Client: The target is a DUF86 domain-containing protein from Eubacteriales: MDEKLAFQIRQISKYYERLKGIAQTSREDYVNNSILQGATERYLQLCIESCINVGNRLISMLQVDQQFEAPKTYADVFRELEKHRITQDLEPAMIEIAKFRNRLVHVYWDISPEVVYNIIHNNLEDINRYLKQIALYVTDNNL
My starting design is an antibody Fv: VH: QITLKESGPTLVKPTQTLTLTCTFSGFSLDTIATAVSWIRQPPGKALEWLASIWYLLGNYYNPSLKSRLTVTKDTSKNQVVLTMTNMDPVDTATYYCARDFTGTFDYWGQGTLVTVSS VL: DIQMTQSPSSLSTSVGDRVTITCRASQDISDYLAWYQQKPGKAPKLLIYDADILQSGVASRFSGSGSGTDFTFTISSLQPEDVATYFCQQDYGGRWTFGQGTKLEIK
How does it sit?

Consultant: It lies against a largely helical surface. With each chain numbered sequentially, light-chain D50 forms salt bridges with target K14 and R18, light-chain R95 pairs with target E3, and light-chain Y32 hydrogen-bonds to target Q11 and Y15. Heavy-chain I32, W54, L57 and F101 supply packing. The structures are models, and every verdict on stronger, weaker or unchanged binding comes from computation, not measurement.

Client: With that as the reference, what about L to F at heavy-chain position 57?

Consultant: It is predicted to impair binding severely. In CDR-H2, leucine rests against target M1, I9 and R10. The candidate has no reliable placement, so I can only infer that the larger, rigid ring fits poorly.

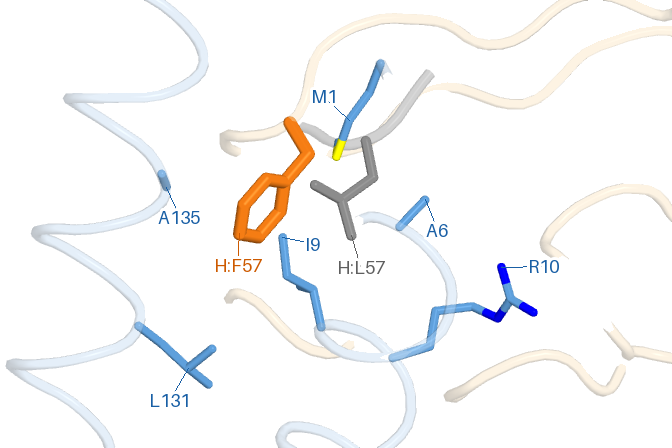
Heavy-chain L to F at position 57 near target M1, I9 and R10, with the old side chain gray, the new one orange and target residues blue. Only one of the repeated predictions is pictured each time, with dashes for its possible hydrogen bonds; a bond that most other predictions lack is treated as absent in the text.

Client: And F to H at heavy-chain position 101?

Consultant: That scores far below the reference. This CDR-H3 phenylalanine lies against target E17. Histidine is smaller and more polar and may not preserve that packing, but its contacts cannot be modelled confidently.

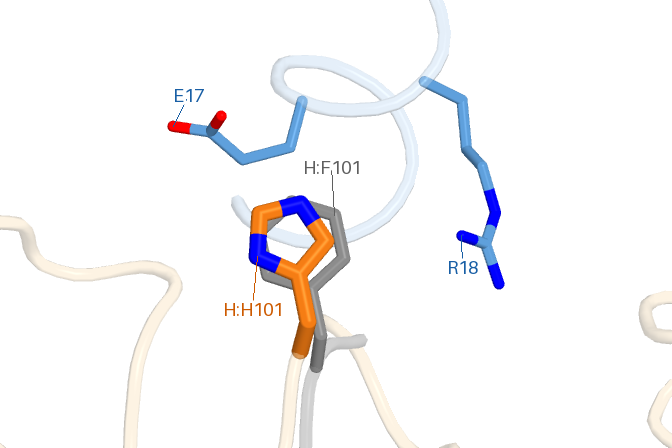
Heavy-chain F to H at position 101, beside target E17 and R18.

Client: What does D to I at light-chain position 50 do?

Consultant: Predicted binding falls sharply. The CDR-L2 aspartate pairs with target K14 and R18 and hydrogen-bonds to target Y43. Isoleucine can do neither, a likely explanation, although the candidate's placement is uncertain.

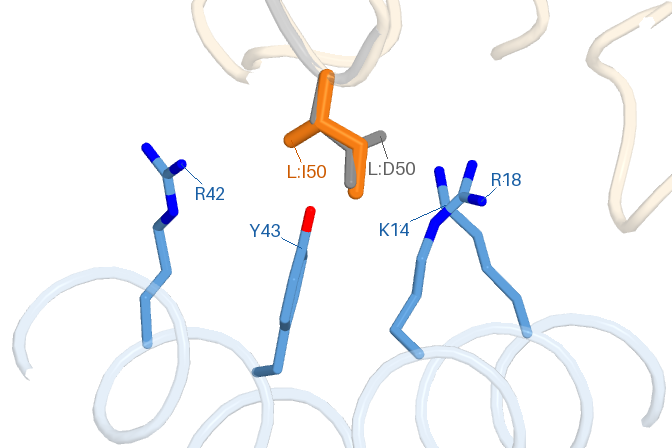
Light-chain D to I at position 50, laid onto the reference pose near target K14, R18 and Y43.

Client: How about I to M at light-chain position 53?

Consultant: This mutation is predicted to improve binding, and the candidate becomes the reference. Isoleucine in CDR-L2 only grazes target Y43, whereas methionine settles against target A39. Its longer, flexible side chain probably reaches that helix more easily.

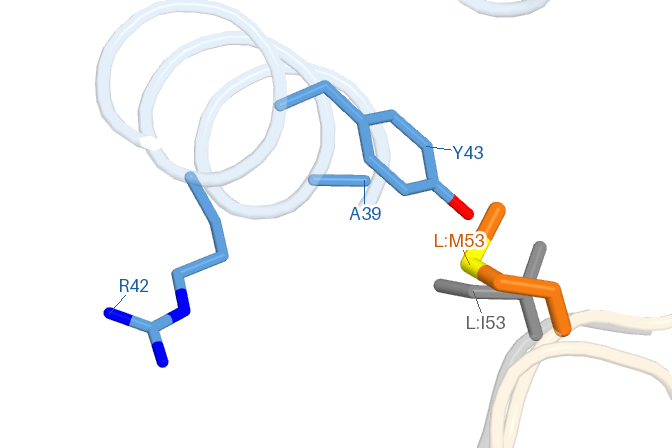
Light-chain I to M at position 53, near target A39, R42 and Y43.

Client: Suppose I combine I to V at heavy-chain position 32 with T to Q at heavy-chain position 102?

Consultant: The pair scores far below the reference. The CDR-H1 isoleucine contacts target S13, L131 and A135, and the CDR-H3 threonine meets target K14. With no trustworthy pose for the candidate, this comparison cannot apportion the blame.

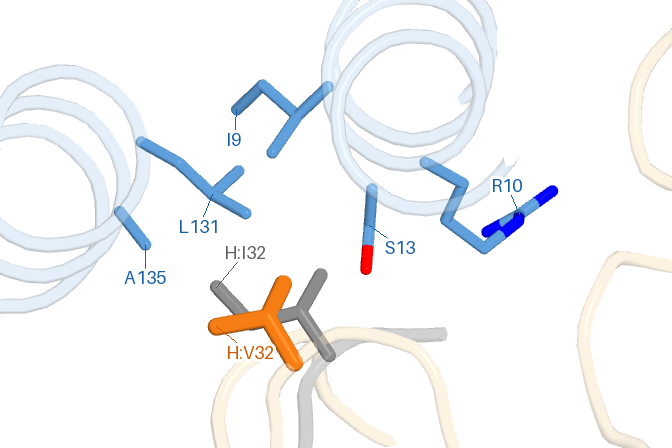
Heavy-chain I to V at position 32, near target S13, L131 and A135.

Client: What about Y to Q at light-chain position 49?

Consultant: It is predicted to impair binding. This framework tyrosine lies against target R18, while glutamine only brushes target K14 and R18. Light-chain Y32 also loses its hydrogen bonds. The ring seems to offer the arginine a useful broad surface.

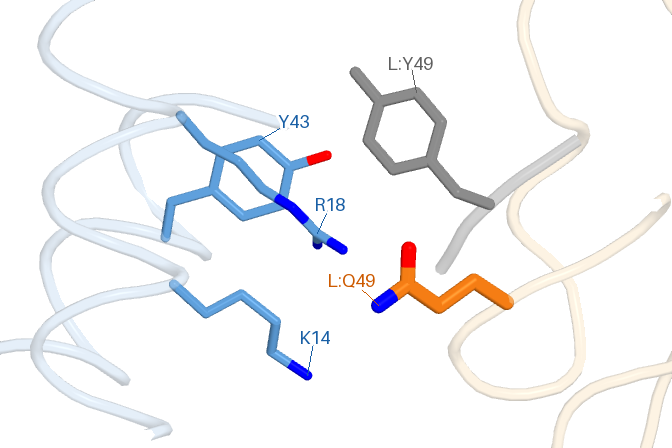
Light-chain Y to Q at position 49, near target K14, R18 and Y43.

Client: And A to Q at heavy-chain position 33?

Consultant: The candidate scores below the reference. In CDR-H1, alanine sits against target S13 and makes a backbone hydrogen bond to it. Glutamine trades these for packing and a hydrogen bond with target E17. A small residue may let the loop sit closer.

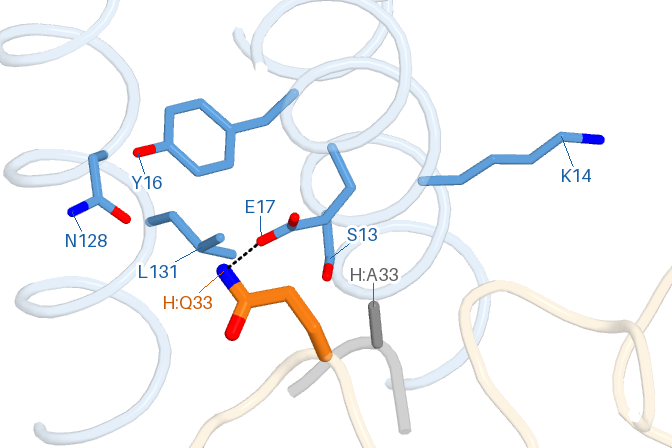
Heavy-chain A to Q at position 33, near target S13 and E17.

Client: What happens with T to Q at heavy-chain position 102 alone?

Consultant: Predicted binding is much weaker. Threonine contacts target K14; glutamine also reaches target E17 and R18, hydrogen-bonding to the latter. Heavy-chain F101 loses its contact with that arginine, but the contacts hardly explain so large a drop. This mutation could account for the earlier pair's result, leaving the valine's effect unknown.

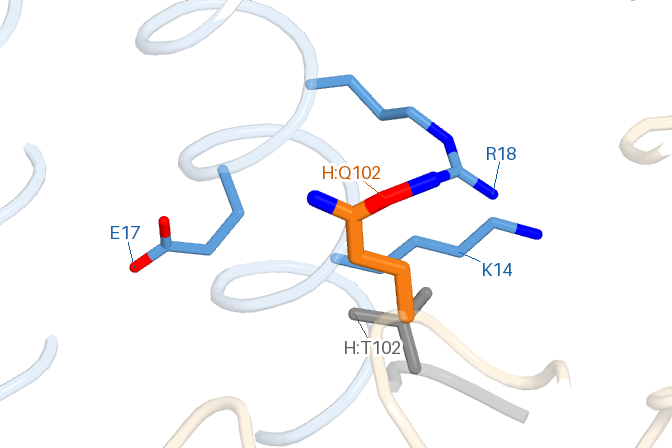
Heavy-chain T to Q at position 102, near target K14, E17 and R18.

Client: How do Y to N at light-chain position 32 and Y to E at light-chain position 49 fare together?

Consultant: They score below the reference. Glutamate replaces packing against target R18 with a salt bridge. Meanwhile, the shorter asparagine in CDR-L1 gives up tyrosine's hydrogen bonds to target Q11 and Y15 and only skims target F7. The new charge pair apparently cannot make up for removing both rings.

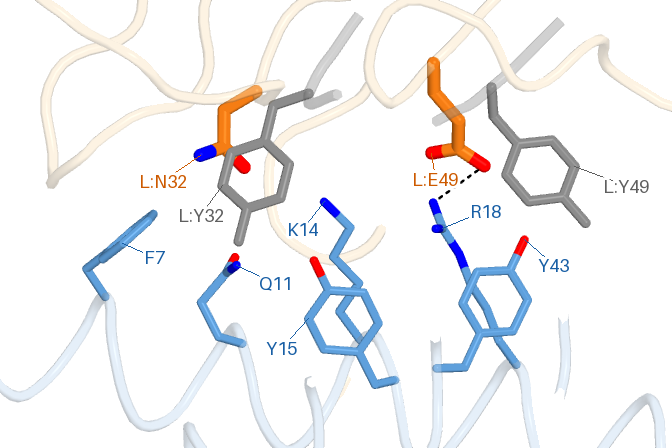
Light-chain Y to N at position 32 and Y to E at position 49, near target F7, Q11, Y15 and R18.

Client: And D to I at light-chain position 50 with G to Y at light-chain position 93?

Consultant: That combination is predicted to impair binding greatly. The aspartate's salt bridges are again removed, and no dependable pose emerges. The CDR-L3 glycine scarcely meets target E3 and F7. Since the isoleucine alone scores so poorly, I cannot judge the tyrosine.

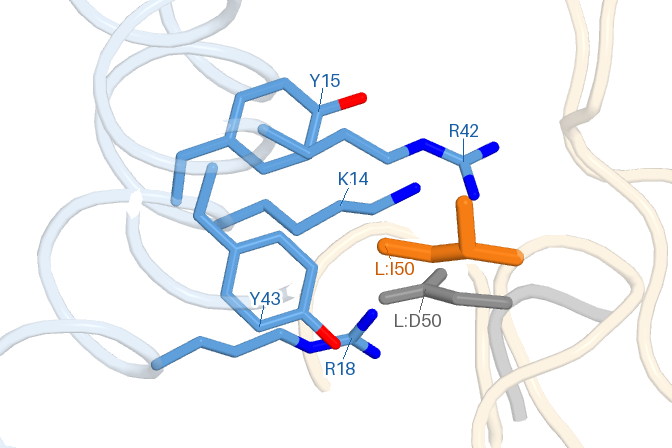
Light-chain D to I at position 50, near target K14, R18 and Y43.

Client: What about G to N at light-chain position 93?

Consultant: It scores above the reference and takes its place. Like glycine, asparagine only grazes target F7, so its own contacts do not explain the gain. Heavy-chain L56 and L57 acquire backbone hydrogen bonds to target R10, suggesting an indirect effect.

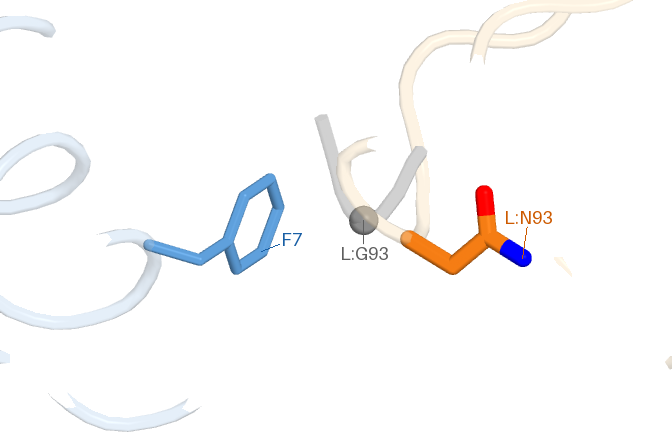
Light-chain G to N at position 93, beside target F7.

Client: And Y to F at heavy-chain position 60?

Consultant: This is predicted to impair binding. The CDR-H2 ring stays against target E3 but exchanges target R10 for A6, and heavy-chain L56 loses its hydrogen bond to that arginine. The hydroxyl may suit these charged surroundings better than a bare ring.

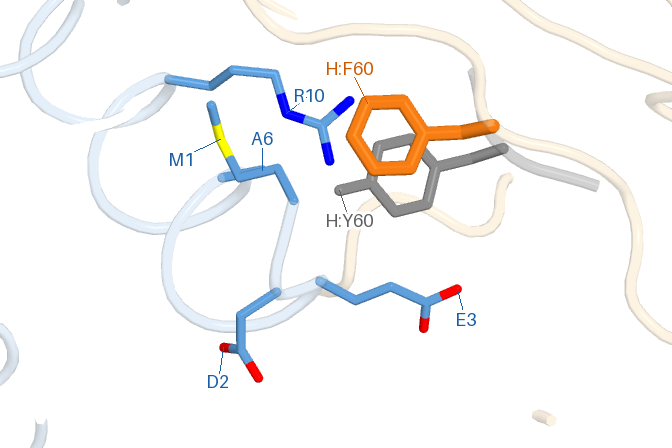
Heavy-chain Y to F at position 60, near target E3, A6 and R10.

Client: What if I pair W to Y at heavy-chain position 54 with G to M at light-chain position 94?

Consultant: Predicted binding improves, making this the reference. Where glycine in CDR-L3 hardly reaches target F7, methionine nestles against target E3, A6, F7 and R10. The CDR-H2 tyrosine loses most of tryptophan's contact with target R10. Methionine's added packing is a plausible cause, but both residues change and the pose shifts.

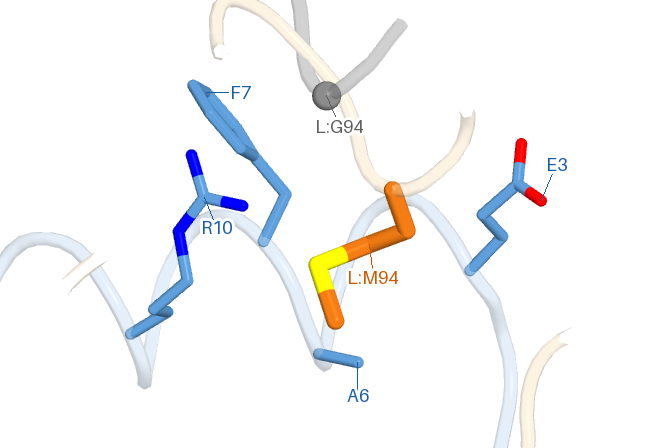
Light-chain G to M at position 94, near target E3, A6, F7 and R10.

Client: And Y to W at heavy-chain position 54 with N to G at light-chain position 93?

Consultant: The candidate scores above the reference and replaces it. Tryptophan regains packing against target R10, while glycine keeps the backbone hydrogen bond that asparagine now makes there, which needs no side chain. Neither mutation can be credited separately. Both restore starting residues, however, so light-chain M94 alone distinguishes this candidate from the lower-ranked one carrying just light-chain M53.

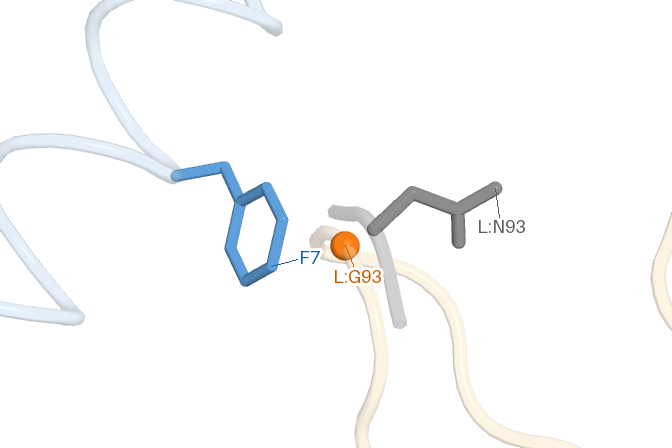
Light-chain N to G at position 93, beside target F7.

Client: How about T to D at heavy-chain position 102 with Y to D at light-chain position 49?

Consultant: Together they are predicted to impair binding. Heavy-chain D102 keeps threonine's contacts with target R10 and K14 but loses its hydrogen bond to target R18. Light-chain D49 swaps packing against that arginine for a salt bridge. Either loss could matter, as could crowding negative charges near light-chain D50.

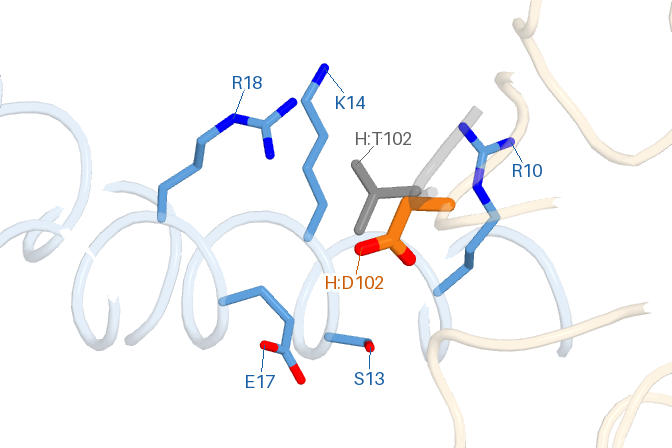
Heavy-chain T to D at position 102, near target R10, K14 and R18.

Client: Which design comes out best overall?

Consultant: The current reference, with I to M at light-chain position 53 and G to M at light-chain position 94. It scores far above the start, and its interface is predicted with confidence: VH: QITLKESGPTLVKPTQTLTLTCTFSGFSLDTIATAVSWIRQPPGKALEWLASIWYLLGNYYNPSLKSRLTVTKDTSKNQVVLTMTNMDPVDTATYYCARDFTGTFDYWGQGTLVTVSS VL: DIQMTQSPSSLSTSVGDRVTITCRASQDISDYLAWYQQKPGKAPKLLIYDADMLQSGVASRFSGSGSGTDFTFTISSLQPEDVATYFCQQDYGMRWTFGQGTKLEIK

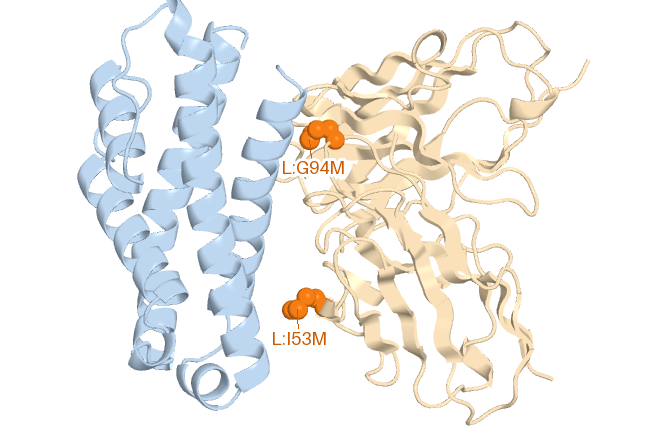
The whole final complex, with the target pale blue, the binder pale orange and side chains that differ from the start as orange spheres.

Client: So what does this target want from a binder?

Consultant: The predictions favor flexible hydrophobic side chains around a charged core. Light-chain M94 covers target E3, A6, F7 and R10, and light-chain M53 reaches target A39 and Y43. Acidic light-chain D50 pairs with target K14 and R18. Light-chain D91 and R95 add modelled salt bridges, though no candidate tests them.

They also favor tyrosine at light-chain 49 and heavy-chain 60, leucine at heavy-chain 57, phenylalanine at heavy-chain 101, and compact residues at heavy-chain 33 and 102. Support for aromatic light-chain Y32 and heavy-chain W54 comes only from paired mutations.

On this evidence, avoid a hydrophobic replacement for light-chain D50, a bulky ring at heavy-chain 57, and glutamine at heavy-chain 33 or 102. Be wary, too, of trading aromatic packing against target R18 for a polar or acidic side chain, even when a salt bridge appears.